Side-chain substitutions in a minibinder against a GIY-YIG domain-containing protein

The target was a GIY-YIG domain-containing protein from Pseudomonadota, possibly a single domain of it, and the binder was a 72-residue helical minibinder. All structures and binding outcomes were computed predictions, not experimental measurements.

Target sequence: MPLDYVVYKLTFPNGKIYVGKDIGAQGHSLRYFGSWDNELVQKDFSDEQLRDFSIRKEIIFESKSKTEVSKKEGELILQLRSNVPSIGYNMTHRSQLSN

Starting binder: HLSRYQRKFQALLQAMADYSRQYLYRTRYFDRLKKAAKSPAERRRLERQELAIAREHDREHDERIARIQAMQ

The site ran from a hydrophobic patch (target Phe33, Trp36, Val41, Phe45, Leu50 and Phe53) to a more polar region around target Asp22, Arg31 and Tyr32. The binder's first helix laid Phe9, Leu13 and Met16 on the patch and gathered Tyr19, Ser20, Tyr23 and Leu24 around target Tyr32. Its second helix met target Arg31 with Asp58, His61 and Asp62. Each candidate was made from, and compared with, the best binder so far, called the parent. All substitutions were in the binder, and target residues are marked as such.

Candidate 1. Lysine in place of Gln6, glutamine in place of Leu13 and tryptophan in place of Asp62 gave a design predicted to bind far worse. No reliable complex emerged. In the parent, Gln6 hydrogen-bonded to target Asp47 and the target Phe45 backbone, Leu13 lay against target Trp36 and Val41, and Asp62 formed a salt bridge with target Arg31. Disrupting any of these could have been responsible.

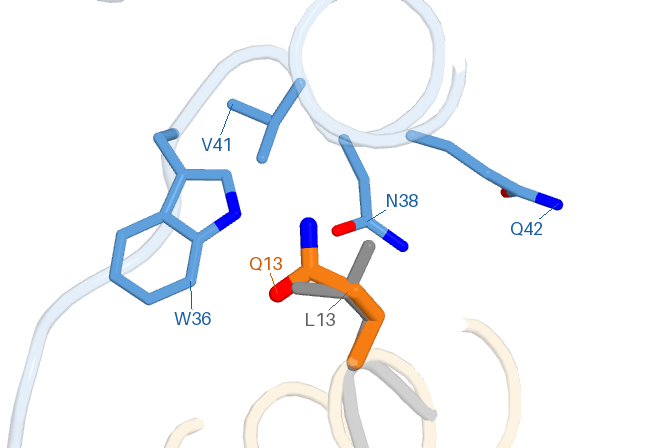
Glutamine in place of Leu13, laid onto the parent's pose, with the old side chain gray, the new one orange and target Trp36, Asn38, Val41 and Gln42 blue. Only one of the repeated predictions is pictured each time, with dashes for its possible hydrogen bonds; the description keeps to bonds found in a majority of the models.

Candidate 2. With glutamate in place of Leu24, the design was predicted to bind far better, and it became the parent. Leucine had simply rested on target Tyr32. Glutamate kept that contact and added hydrogen bonds to target Tyr32 and Ser35, suggesting that this hydroxyl-bearing loop suited a carboxylate able to reach both. The binder's Leu13 backbone also gained a hydrogen bond to target Asn38.

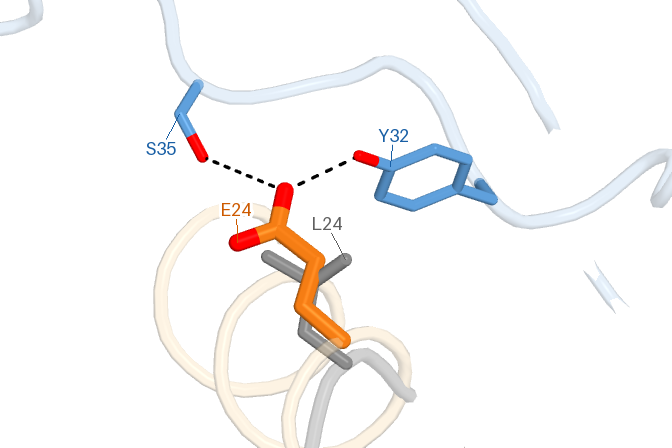
Glutamate in place of Leu24, beside target Tyr32 and Ser35.

Candidate 3. This carried alanine in place of Leu13, serine in place of Gln14 and phenylalanine in place of Tyr23. By the model it was far less likely to bind, and its position on the target was uncertain. Alanine removed most of a side chain covering the hydrophobic patch, while phenylalanine lacked the hydroxyl that had bonded to target Asp22. Either seemed a likelier cause than losing Gln14, which only grazed target Asn38.

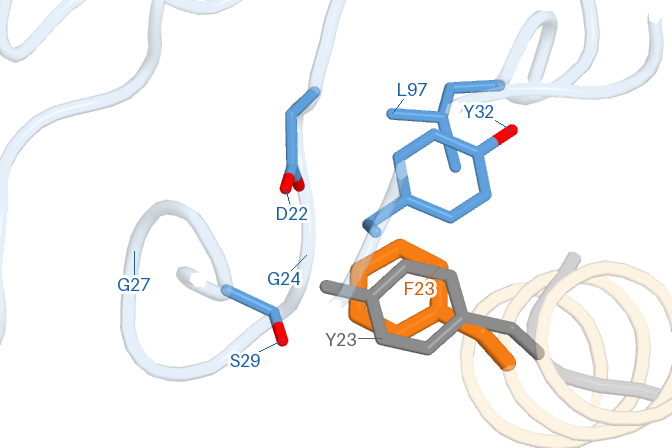
Phenylalanine in place of Tyr23, near target Asp22, Ser29 and Tyr32.

Candidate 4. Serine went in place of Ala17, aspartate in place of Ser20, asparagine in place of Glu24 and arginine in place of Lys35. Predicted binding was far worse. The shorter, neutral Asn24 still bonded to target Tyr32 but not to target Ser35. Asp20 hydrogen-bonded to the backbone of target Phe33 and Gly34, though burying its charge may have cost more than it returned. Binder positions 17 and 35 had little or no target contact.

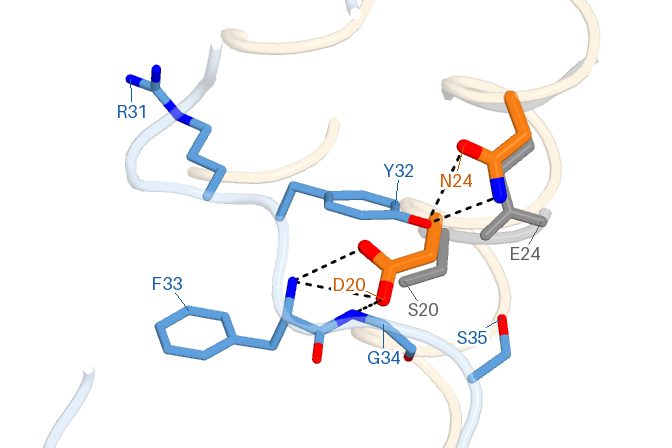
Aspartate in place of Ser20 and asparagine in place of Glu24, along target Arg31 to Ser35.

Candidate 5. Tyrosine in place of Gln6 made binding far less likely, by the model. The ring lay against target Leu50 and Arg51 and bonded to the target Asp47 backbone, but the bond to the target Phe45 backbone disappeared. Binder Ser3 and Tyr5 also lost their hold on target Asp47. The bulkier residue probably displaced this end of the helix, outweighing gains elsewhere.

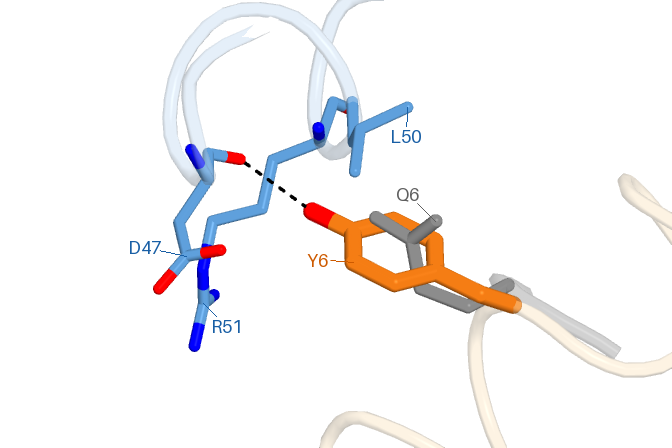
Tyrosine in place of Gln6, with the parent laid onto the new pose, near target Asp47, Leu50 and Arg51.

Candidate 6. With asparagine in place of Asp58, the candidate was predicted to bind about as well, and the parent was kept. The amide still lay against target Arg31 but formed no salt bridge. That charge pair appeared dispensable, perhaps because binder Asp62 engaged the same arginine.

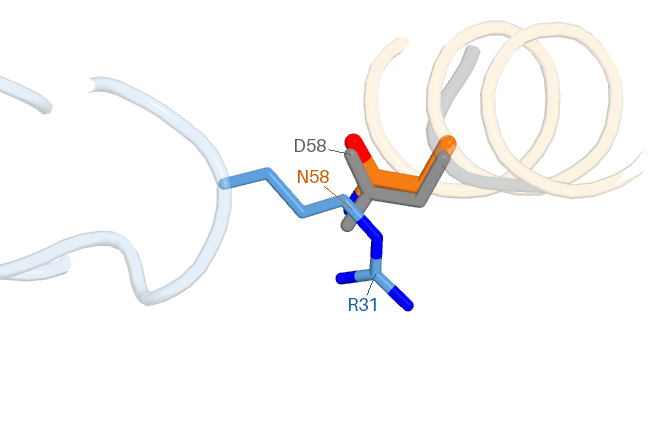
Asparagine in place of Asp58, beside target Arg31.

Candidate 7. Lysines in place of Ser3 and Gln6 accompanied aspartate in place of Tyr19 and tyrosine in place of Asp58. The result was predicted to bind far worse and had no dependable placement. The substitutions replaced hydrogen-bond partners of target Asp47, removed a ring from target Arg31 and Tyr32, and exchanged a salt bridge for bulk. Their effects could not be separated.

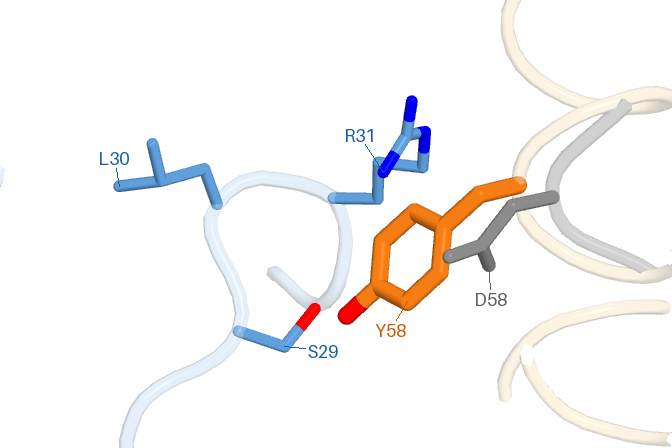
Tyrosine in place of Asp58, laid onto the parent's pose, near target Ser29, Leu30 and Arg31.

Candidate 8. Arginine in place of Tyr5, tryptophan in place of Gln10, aspartate in place of Ser20 and glutamine in place of Tyr23 left the design far less likely to bind, by the model. The binder sat differently, with Arg5 on target Glu39 and Leu40 and Trp10 on target Tyr89. Gln23 bonded to the target backbone, and Asp20 paired with target Lys21 but lay near the like charge of target Glu73. These new contacts apparently could not replace the original fit.

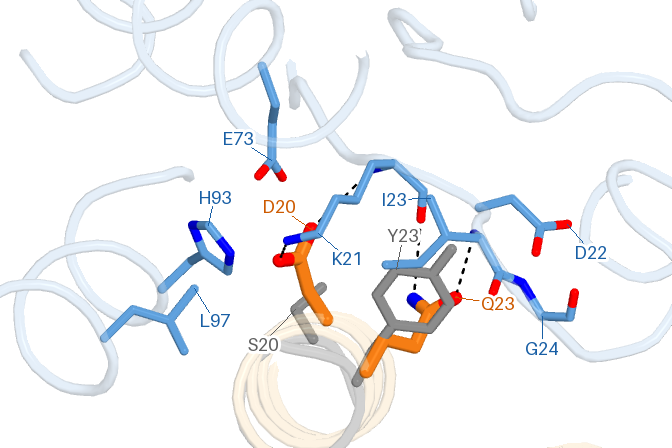
Glutamine in place of Tyr23 and aspartate in place of Ser20, with the parent laid onto the new pose, near target Lys21, Ile23, Gly24 and Glu73.

Candidate 9. Proline in place of Tyr5, leucine in place of Met16 and asparagine in place of Asp58 produced a candidate predicted to bind far worse. Proline touched target Leu50 but gave up tyrosine's contacts with target Asp47 and Arg51. Leucine reached target Trp36 but not target Phe33. The Asp58 salt bridge and the Leu13 backbone bond to target Asn38 also went, and these losses may have added up.

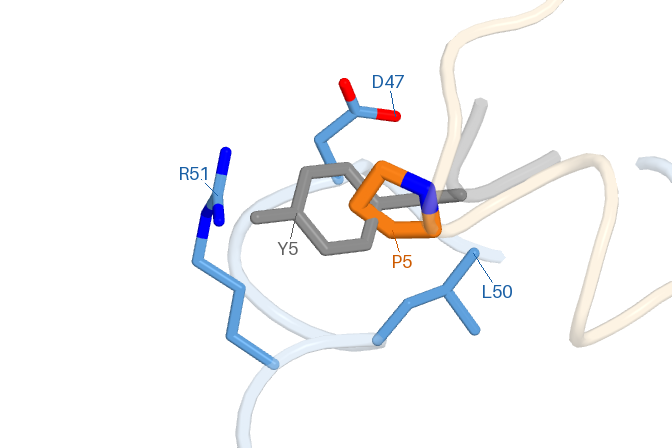
Proline in place of Tyr5, near target Asp47, Leu50 and Arg51.

Candidate 10. Phenylalanine in place of His61 left predicted binding essentially unchanged and was not adopted. Either ring rested on target Arg31, so histidine's polarity seemed unnecessary. New hydrogen bonds from binder Gln6 and the Gln10 backbone to target Gln42 brought no evident benefit.

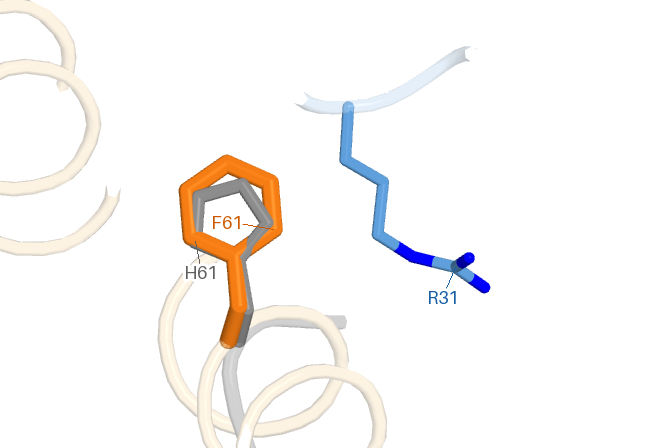
Phenylalanine in place of His61, beside target Arg31.

Candidate 11. Alanines in place of Phe9 and Ser20, with asparagine in place of Gln10, gave a design predicted to bind better, which became the parent. Ala9 touched only target Phe53, giving up target Val41, Phe45 and Leu50. Asn10 stayed on target Gln42, and Ala20 fitted against target Tyr32 and Gly34 without serine's hydrogen bond. Elsewhere, Leu13 reached target Phe53, Gln14 bonded to target Asn38, and Gln6 switched from the backbone of target Phe45 to that of target Gln42. Smaller side chains may have let the helix settle differently, though no substitution could be credited alone.

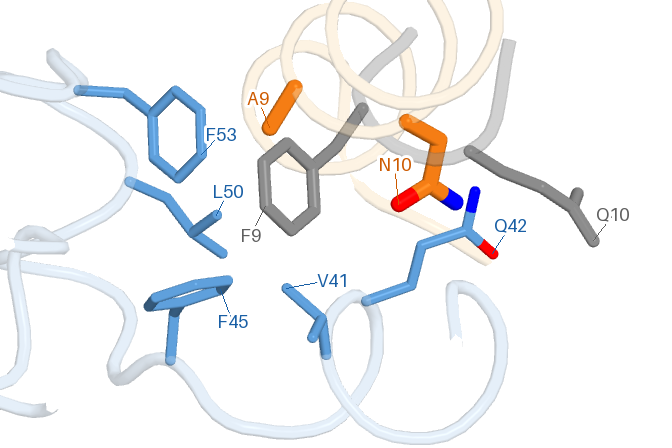
Alanine in place of Phe9 and asparagine in place of Gln10, near target Val41, Gln42, Phe45, Leu50 and Phe53.

Candidate 12. Arginine went in place of Tyr5, glutamate in place of Ala20 and lysine in place of Glu50. The model rated binding far less likely and found no convincing complex. Ala20 had sat against target Tyr32 and Gly34, where a long, charged side chain plausibly lacked room. Disturbing Tyr5 on target Leu50 and Arg51, or Glu50 on target Ala25, could also have contributed.

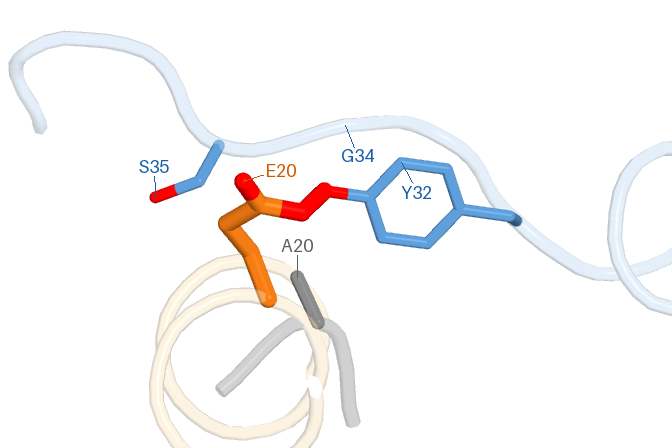
Glutamate in place of Ala20, near target Tyr32, Gly34 and Ser35.

Candidate 13. This combined proline in place of Tyr5, leucine in place of Met16, arginine in place of Lys34 and phenylalanine in place of His61. It was predicted to bind better and became the parent. Pro5 kept target Leu50 but lost target Arg51, while Leu16 kept target Phe33 and Trp36 but lost target Ile55. Arg34 and Phe61 made the same contacts as their predecessors, so the contacts did not explain the gain. Pro5 and Leu16 had also appeared in candidate 9, suggesting that their effect depended on the surrounding sequence.

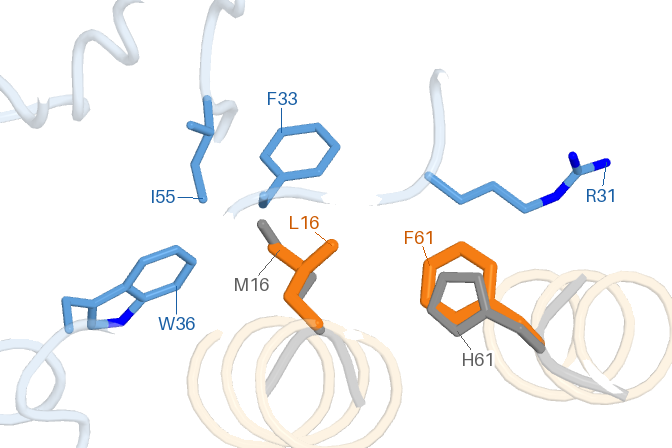
Leucine in place of Met16 and phenylalanine in place of His61, near target Arg31, Phe33, Trp36 and Ile55.

Candidate 14. With valine in place of Asn10, the design was predicted to bind worse. Asparagine had lain against target Gln42, which valine scarcely reached. Pro5 lost target Leu50, Leu13 lost target Val41, and Gln6 moved its hydrogen bond to the target Asp47 backbone. A branched, nonpolar residue seemed less suited to this polar neighbor than an amide.

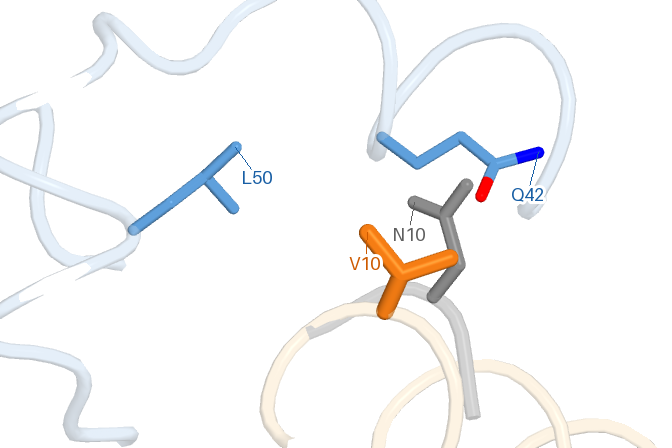
Valine in place of Asn10, near target Gln42 and Leu50.

Candidate 15. The substitutions were serine in place of Ala17, leucine in place of Tyr23, glycine in place of Arg34 and threonine in place of Asp62. Binding was far less likely, by the model, with no trustworthy arrangement. Leucine could not supply the hydrogen bond to target Asp22, nor threonine the salt bridge to target Arg31. Glycine may also have loosened the first helix.

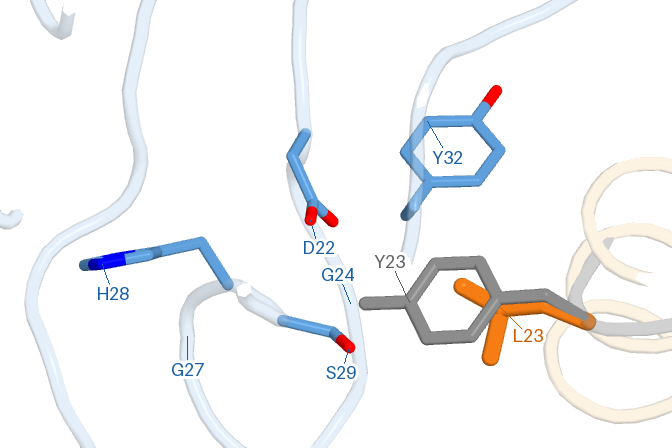
Leucine in place of Tyr23, laid onto the parent's pose, near target Asp22, Ser29 and Tyr32.

Candidate 16. Serines in place of Gln6 and Asn10 joined phenylalanine in place of Tyr23 and tryptophan in place of Glu24. This candidate was predicted to bind far worse and could not be placed reliably. It lacked the groups that had bonded to target Asp22, Tyr32 and Ser35, and the serines may have fallen short of target Gln42.

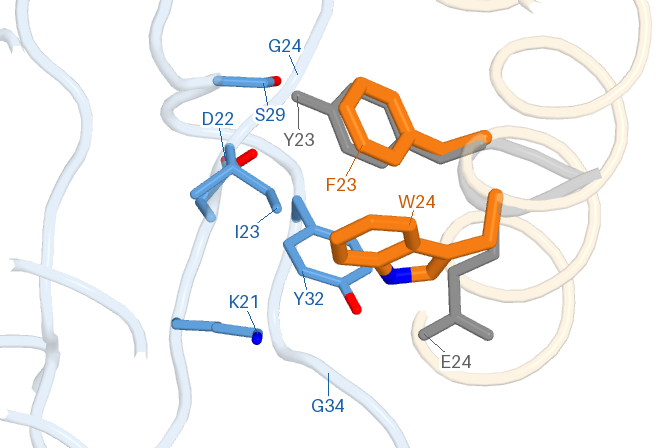
Phenylalanine in place of Tyr23 and tryptophan in place of Glu24, laid onto the parent's pose, near target Asp22, Ser29 and Tyr32.

Candidate 17. With glutamine in place of Leu13, serine in place of Ala20, tryptophan in place of Tyr23 and glycine in place of Glu24, predicted binding was far worse. The complex was too uncertain to interpret. Ser20 had been accommodated in earlier parents, so likelier causes were polarity on the hydrophobic patch, a larger ring beside target Asp22, or the loss of glutamate's hydrogen bonds.

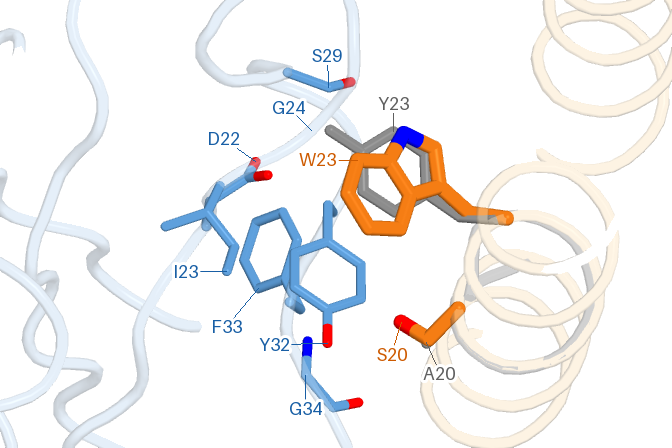
Tryptophan in place of Tyr23 and serine in place of Ala20, laid onto the parent's pose, near target Asp22, Ser29, Tyr32 and Gly34.

The best design overall was candidate 13, predicted to bind far better than the start. It carried Glu24 from candidate 2, Ala9, Asn10 and Ala20 from candidate 11, and its own Pro5, Leu16, Arg34 and Phe61.

Final binder: HLSRPQRKANALLQALADYARQYEYRTRYFDRLRKAAKSPAERRRLERQELAIAREHDREFDERIARIQAMQ

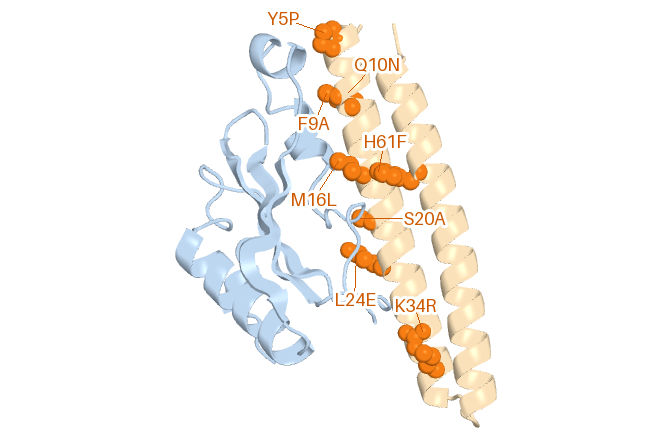
The final complex, with the target pale blue, the binder pale orange and side chains that differ from the start as orange spheres.

The predictions favored a helix with hydrophobic side chains at binder positions 13 and 16, covering the patch around target Trp36, and amides at 6, 10 and 14, meeting target Gln42 and Asn38. Around target Tyr32 they favored Tyr19, a small uncharged residue at 20, Tyr23 bonded to target Asp22 and, most clearly, Glu24 reaching target Tyr32 and Ser35. Against target Arg31, either ring tried at binder position 61 served, and the charge at 58 was dispensable in a design that retained Asp62. Large aromatic residues were not required at 5 or 9.

The predictions disfavored tyrosine at binder position 6 and valine at 10, each tested alone. They also went against every candidate that put an acid at 20 or replaced Leu13, Tyr19, Tyr23 or Asp62, although that evidence came only from combined substitutions.